# Weighing substitutions in a minibinder against a DUF3368 domain-containing protein

The target is a DUF3368 domain-containing protein.

Target sequence: MEGCRDSWSLAKKDDGRIKKAEYIRIRRTSYNGRYQICIRLNTKVMIGIINSSPLIYLSKIGALPFLPKLFIECYTTLIVKEEVLSDEKEPEFYVLKESFSSWLSIKEPTNQQLVKRLKELNIHTGEASVIALAKELQDKSDEIVMIIDDLAAREIARTLDLKVTGTIGVLIKSLYLKFITEEKCKNFLHILVENTTFRISAALFSKILKEIEKIHDKS

Starting binder sequence: DRVKDEVLALRRKEMLEEYGATEEQVRRFAHIFLVLNKDVSDPKVLYRNGRIVARRYVKFVKNKGYL

Structure prediction before any mutation:
């Protein structure tokens, strides 16, 4: 295994954000000095840019911890943080608050003109902020995925050539990578549909079940 | 401006005749294109972006963008 390039591009930016390069010699050197096996020479590590809806629903169903397993870095914006932490009475409040102190980092888009243009397309300010952030990071050659549920916002993100997934996509990816079993994945989906306000059409539900079957057949 | 109008006319025809888009979808595409390219003046960039965005938009609406 090799491929340590992702780390060196990040290490240039700060002193604590990422530990050294992982190519031949990882920035986090082993104490024995032998080596660290890296994934691939040119493999990019995906950064997750997460909107409010996935944060809320993944926390409500107990699946929030899969985000830091799926992505090497998880970012959102300040306005999204303020939104998801707006009501201390919500059962997910403390899980989300703890996540912001641990693995969920705040980054702000600098291109406020793009934020303004995105808001003109009638999407919420939170969505505009995360789309603008994602575009900015992609333009710097980062490998990013947006985690965003709103169809209009996903439409716009796709026209900007951004990779998108949603709450359900996180569960499916976790199943594909074997972080959860098929049974557990179906249980998360059951909780999402039955015990939250997450809305899902019959057509979408049928397609989700087909996707799960496809993954199962390959295993 | 004039280049943007030419791009929109070209993509409208393509979307309606080749991709089976509806008039509403063409209007939505046009709105997205114009807003996101408001500050772009280079004709080569506008034609390229028009083709790419129209193709991506059609892919999105056919897949419903749900995963």
């Amino acid at each position: 295994m090799e491929g340590c390039r992702d780390s060196w591009s990040l290490a240039k930016k700060d002193d604590g954000r990422i530990k050294k390069a992982e190519y031949i010699r990882i920035r986090r050197t082993s104490y024995n000095g032998r080596y660290q096996i890296c994934i691939r020479l040119n493999t990019k590590v995906m950064i997750g840019i997460i909107n409010s809806s996935p944060l809320i629903y993944l926390s409500k169903i107990g699946a929030l911890p899969f985000l830091p397993k799926l992505f090497i870095e998880c970012y959102t914006t300040l306005i999204v943080k303020e939104e998801v932490l707006s009501d201390e009475k919500e059962p997910e409040f403390y899980v989300l608050k703890e996540s912001f102190s641990s693995w969920l980092s705040i980054k702000e888009p600098t291109n406020q003109q793009l934020v303004k243009r995105l808001k003109e397309l009638n999407i919420h300010t939170g969505e505009a902020s995360v789309i603008a952030l994602a575009k900015e990071l992609q333009d710097k050659s980062d490998e990013i995925v947006m985690i965003i549920d709103d169809l209009a916002a996903r439409e716009i993100a796709r026209t900007l050539d951004l990779k998108v997934t949603g709450t359900i996509g996180v569960l499916i990816k976790s199943l594909y990578l074997k972080f959860i079993t098929e049974e557990k994945c179906k249980n998360f989906l059951h909780i999402l549909v039955e015990n939250t306000t997450f809305r899902i059409s019959a057509a979408l539900f049928s397609k989700i079940l087909k996707e799960i079957e496809k993954i199962h057949d390959k295993s | 401006d004039r280049v943007k109008d030419e791009v929109l006319a070209l993509r409208r025809k393509e979307m309606l005749e080749e991709y089976g888009a509806t008039e509403e979808q063409v209007r939505r595409f046009a709105h997205i294109f114009l807003v996101l390219n408001k500050d772009v003046s280079d004709p080569k960039v506008l034609y390229r972006n028009g083709r790419i965005v129209a193709r991506r938009y059609v892919k999105f609406v056919k897949n419903k963008g749900y995963l």

All structures and binding outcomes described here are computational predictions, and none has been measured.

## Trial 1: V53→Q

The starting binder is the first template, the design against which a substitution is judged. Its V53, in helix 3, rests against target T159. What happens when this valine becomes a longer, polar glutamine?

The predicted effect is strongly positive, and the variant becomes the template. Q53 still lies against T159. Binder L36 now reaches T159 too, binder I32 trades target E155 for I156, and binder Y57 loses its hydrogen bond to E155. The benefit may come from this repacking, since position 53 itself gains no new partner.

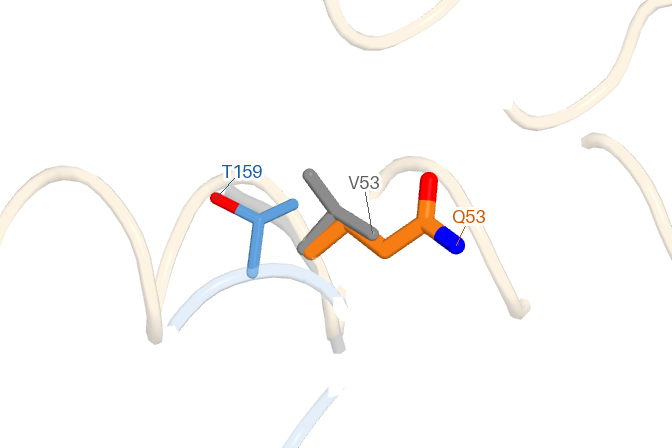
V53→Q beside target T159, with the old side chain in gray, the new one in orange and target residues in blue. Only one of the repeated predictions is pictured each time, with dashes for its possible hydrogen bonds; only those that persist from model to model count as bonds in the text.

## Trial 2: K64→E

Binder K64 sits in a loop and only grazes target L151. Does reversing its charge with glutamate matter?

Predicted affinity is essentially unchanged, so the template keeps K64. E64 forms a salt bridge with target K207, while binder K38 loses contact with target R117. An exposed ion pair often barely repays the cost of displacing water, which may be the case here.

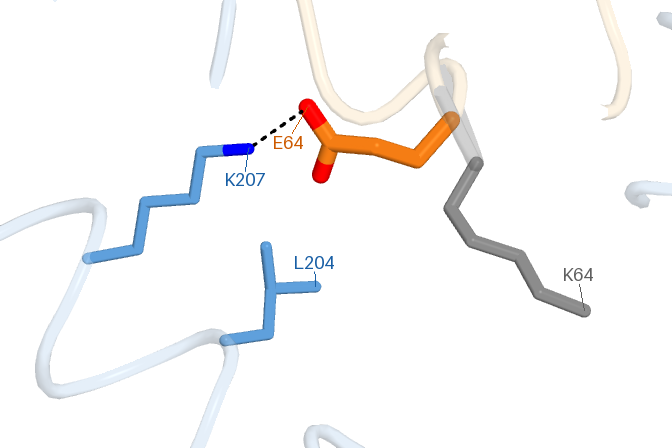
K64→E with target L204 and K207.

## Trial 3: F60→Q

In binder helix 3, F60 lies against target L151, R154, E155 and R158. How does glutamine fare among these mostly charged neighbors?

The substitution is expected to reduce affinity, and F60 stays. Q60 hydrogen-bonds to R158 and still meets R154 and E155, but loses L151. Binder R56 also gains contact with R158. Charged side chains have nonpolar stems, and a broad ring probably covers these better than an amide does.

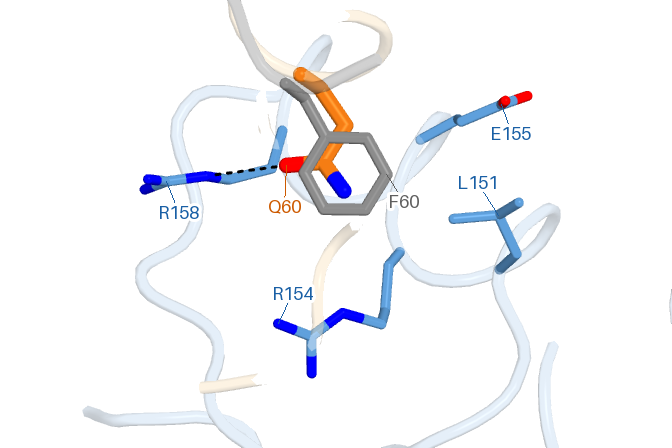
F60→Q among target L151, R154, E155 and R158.

## Trial 4: K38→E

The binder's loop residue K38 lies alongside target R117. What follows if it becomes glutamate?

This substitution is expected to enhance affinity, and it joins the template. E38 keeps the contact with R117 and adds a salt bridge to it. The likely reason is electrostatic, although this trial alone cannot separate gaining an attraction from removing a repulsion between positive charges.

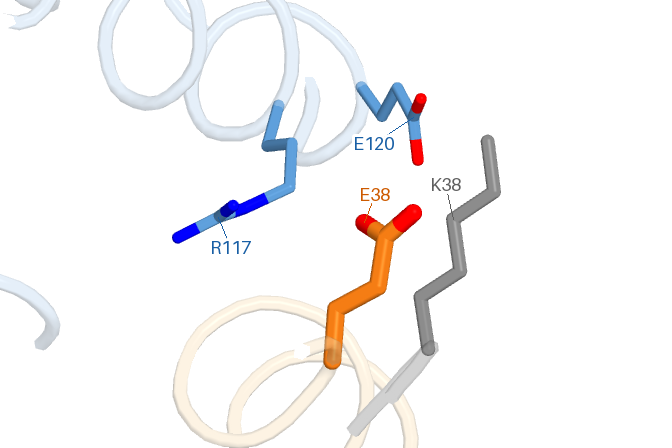
K38→E with target R117 and E120.

## Trial 5: R56→F

R56, in binder helix 3, touches target T159 and D161, with a hydrogen bond to the T159 backbone and a salt bridge to D161. What does phenylalanine do in its place?

The predicted effect is neutral, and the template is unchanged. F56 touches the same residues without the polar bonds. Elsewhere, binder Y57 regains its hydrogen bond to target E155, and binder L36 leaves T159. Arginine's bonds may bring little net benefit, or the other changes may offset their loss.

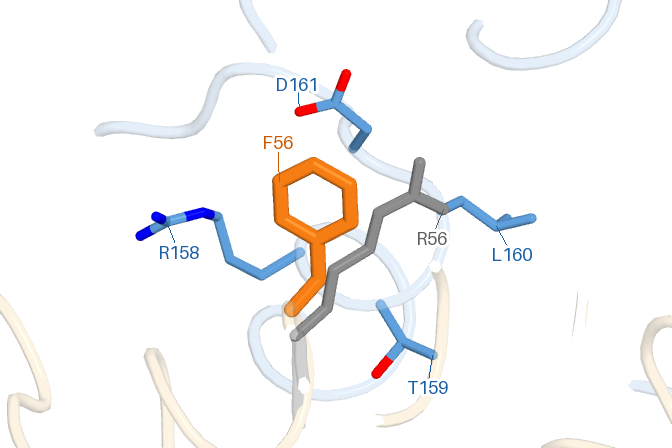
R56→F with target R158, T159, L160 and D161.

## Trial 6: I32→Q

From binder helix 2, I32 nestles among target L121, E155, I156 and T159. How does the interface respond to glutamine here?

A large reduction in affinity is expected, so I32 is retained. Q32 still meets L121 and I156 and hydrogen-bonds to T159, but no longer touches E155. Binder R28 also loses its packing and backbone hydrogen bond with L121. Burying an amide in this largely nonpolar patch probably costs more than the new bond returns.

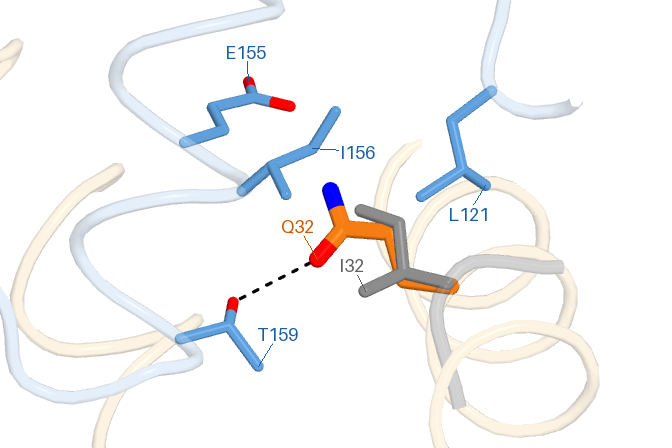
I32→Q among target L121, E155, I156 and T159.

## Trial 7: Y57→W

Binder Y57, in helix 3, leans on target E155. What comes of exchanging one aromatic residue for another, tyrosine for tryptophan?

The predicted effect is strongly negative, and the template keeps Y57. The variant cannot be placed reliably on the target, so there are no new contacts to interpret. The larger ring may not fit, but that is conjecture.

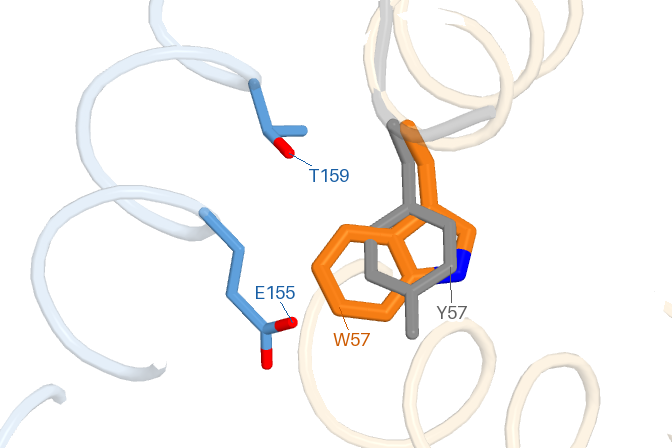
Y57→W with target E155 and T159, the variant superimposed on the template's pose.

## Trial 8: R56→L

Binder R56 still bonds to the backbone of target T159 and pairs with D161. What if its replacement is leucine?

Leucine is expected to reduce affinity and is not adopted. The binder takes a different pose, with L56 against target L121, A152 and I156. Phenylalanine gives up the same polar bonds without penalty, so their loss is an unlikely explanation on its own. Leucine may instead favor another, poorer arrangement.

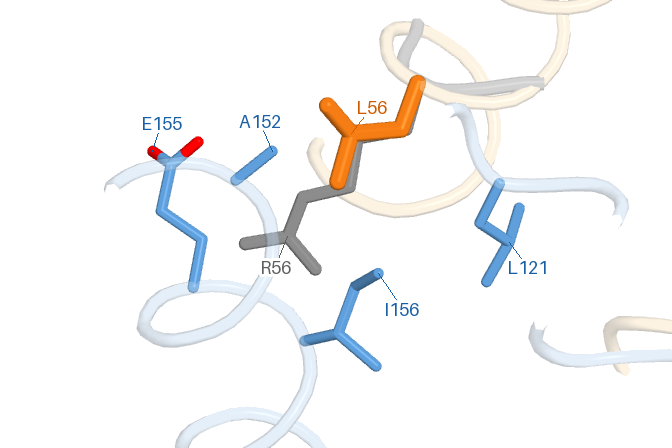
R56→L with target L121, A152, E155 and I156, the template superimposed on the variant's pose.

## Trial 9: V61→L

V61, in binder helix 3, has only glancing contact with target E155. Does the extra carbon of leucine make a difference?

No appreciable change in affinity is predicted, and V61 remains. L61 finds no consistent partner, and the pose shifts. Binder Y57 gains a hydrogen bond to E155, while binder I32, G65 and Y66 lose their links to target I156, R154 and L204, respectively. The contacts do not explain why these changes even out.

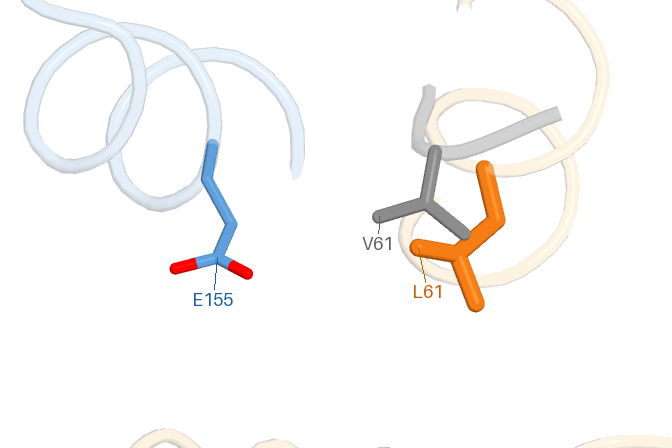
V61→L near target E155.

## Trial 10: V35→D

In binder helix 2, V35 sits against target R117 and L121 and makes a backbone hydrogen bond to R117. What does aspartate bring to this spot?

The predicted effect is about nil, leaving V35 in the template. The binder docks differently, and D35 forms a salt bridge with R117 in place of valine's contacts. Charge pairing may compensate for lost packing, though the altered pose makes that reading uncertain.

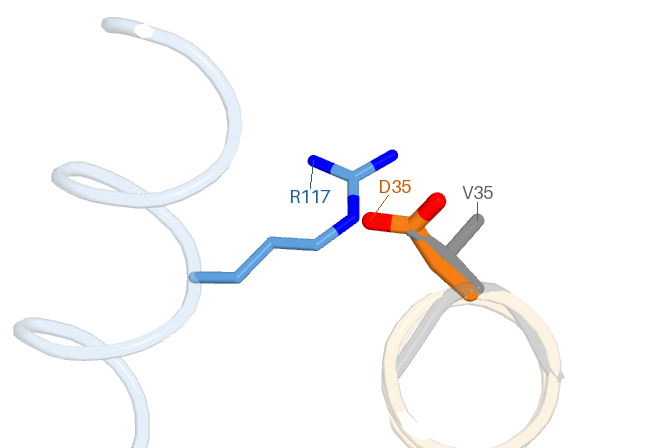
V35→D with target R117, the template overlaid on the variant's pose.

## Trial 11: L36→M

Binder L36, also in helix 2, contacts target T159 and L160. How does methionine, similarly hydrophobic but unbranched, compare?

It is expected to reduce affinity sharply, so L36 stays. M36 keeps L160 but loses T159. Binder R56 loses its hydrogen bond to the T159 backbone, and binder Y57 gains one to target E155. Leucine's branched, less flexible shape may fit better, but these modest changes do not fully explain so large an effect.

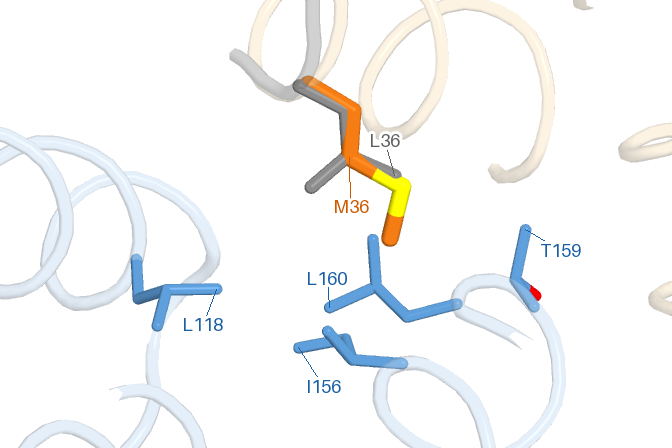
L36→M with target L118, I156, T159 and L160.

## Trial 12: F60→K

In the current template, binder F60 covers target R154, E155 and R158. What happens with lysine, which offers a long stem and a positive tip?

The predicted effect is large and negative, and F60 is kept. K60 makes no lasting contact with the target, although binder Y57 gains a hydrogen bond to E155. As with glutamine, losing the ring probably matters, and repulsion from the target's arginines could explain why lysine fares worse.

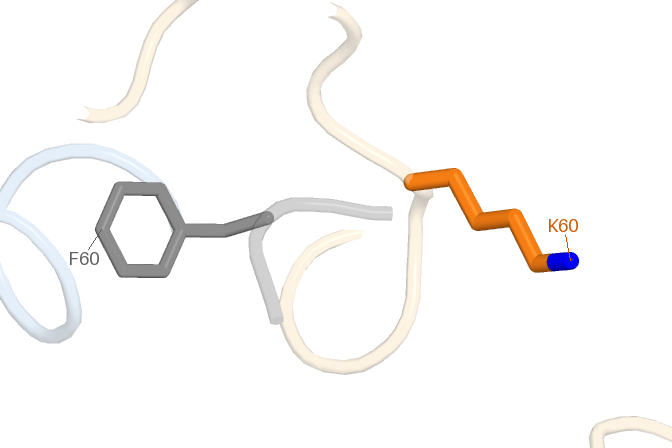
F60→K, with the template overlaid on the variant's pose and no target residue near enough to draw.

## Trial 13: R28→K

R28, in binder helix 2, forms a salt bridge with target E155, lies against L121 and hydrogen-bonds to the L121 backbone. What results from lysine, which carries the same charge?

Affinity is expected to fall, so the template retains R28. K28 merely brushes E155 and loses the links to L121. Arginine's longer reach and broad, hydrogen-bonding tip seem to supply something that charge alone does not.

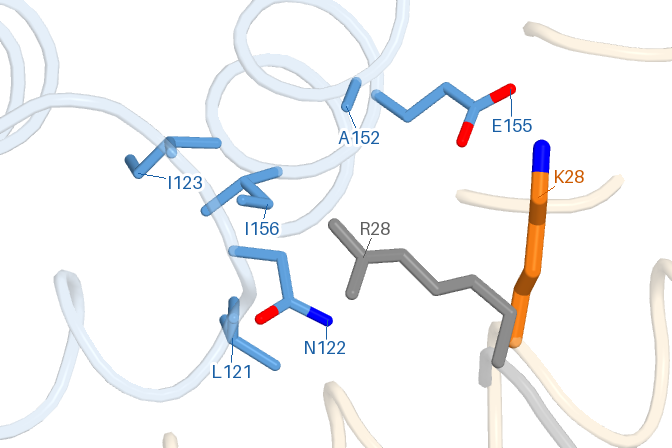
R28→K with target L121, E155 and their neighbors.

## Trial 14: E38→S

Binder E38 touches target R117 and forms a salt bridge with it. How does a small, uncharged serine perform in this loop?

Predicted affinity holds about level, and E38 stays. S38 touches R117 and hydrogen-bonds to it, while binder L67 gains a backbone-to-backbone hydrogen bond with target G166. Together with trial 4, this suggests that removing lysine's positive charge matters more than making a salt bridge.

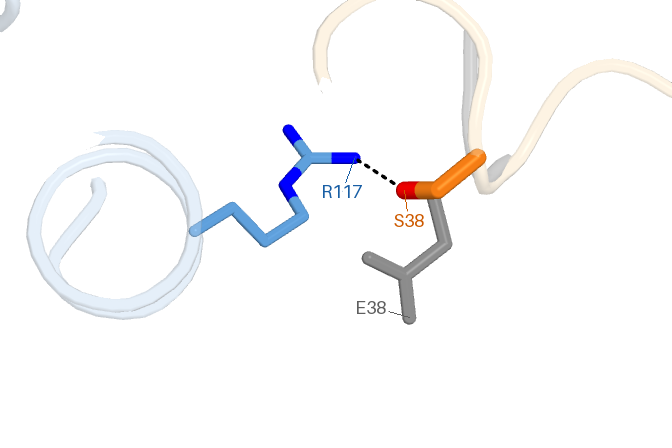
E38→S beside target R117.

## Trial 15: R56→G

Binder R56 lies against target T159 and D161, with its hydrogen bond and salt bridge in place. What happens with glycine, which has no side chain?

The substitution is expected to enhance affinity greatly, and it is carried forward. G56 only skims target R158 and T159. Elsewhere, binder L36 gains contact with target L121, binder R28 settles against target E155, and binder D39 hydrogen-bonds to target Q113. Binder R28 and H31 both lose their hold on L121.

Neither phenylalanine nor leucine helps at this position, so removing bulk plausibly lets the surrounding interface seat better.

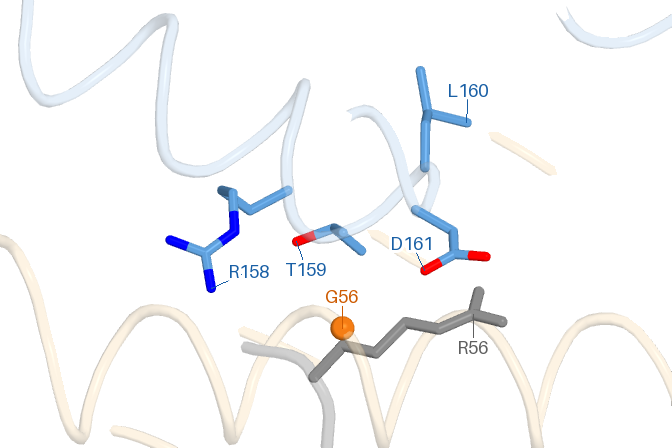
R56→G with target R158, T159, L160 and D161.

## The resulting design and what the target favors

The best design overall is V53→Q + K38→E + R56→G. Its interface is modelled with confidence, and its predicted affinity is far above that of the starting binder.

Final binder sequence: DRVKDEVLALRRKEMLEEYGATEEQVRRFAHIFLVLNEDVSDPKVLYRNGRIQARGYVKFVKNKGYL

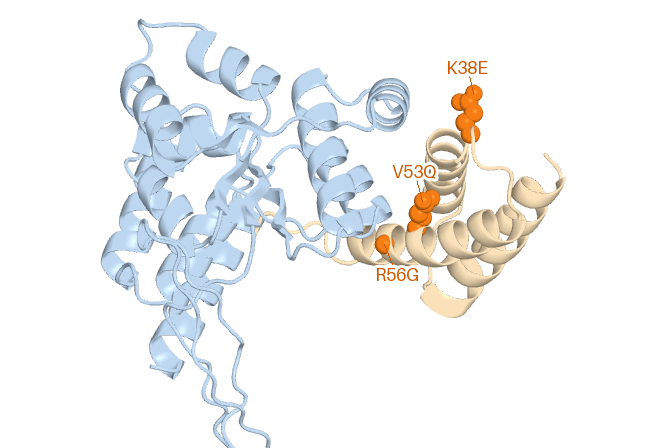
The final complex, with the target in pale blue, the binder in pale orange and orange spheres marking V53→Q + K38→E + R56→G.

The predictions favor a binder whose helix 2 places branched hydrophobic residues, I32 and L36, on the target patch formed by L121, I156, T159 and L160. In binder helix 3, they favor phenylalanine at 60, across the stems of target R154, E155 and R158, and tyrosine at 57. Near target T159, glutamine is preferred to valine at binder position 53, and glycine to each larger residue tried at 56.

Around this core, the predictions favor arginine at binder position 28 to pair with target E155, and glutamate or serine at 38 to face target R117. The substitutions tried at binder positions 35, 61 and 64 make little difference, even when they add a salt bridge. The binder residues that the predictions advise against are glutamine at 32 or 60, methionine at 36, leucine at 56, tryptophan at 57, and lysine at 28, 38 or 60.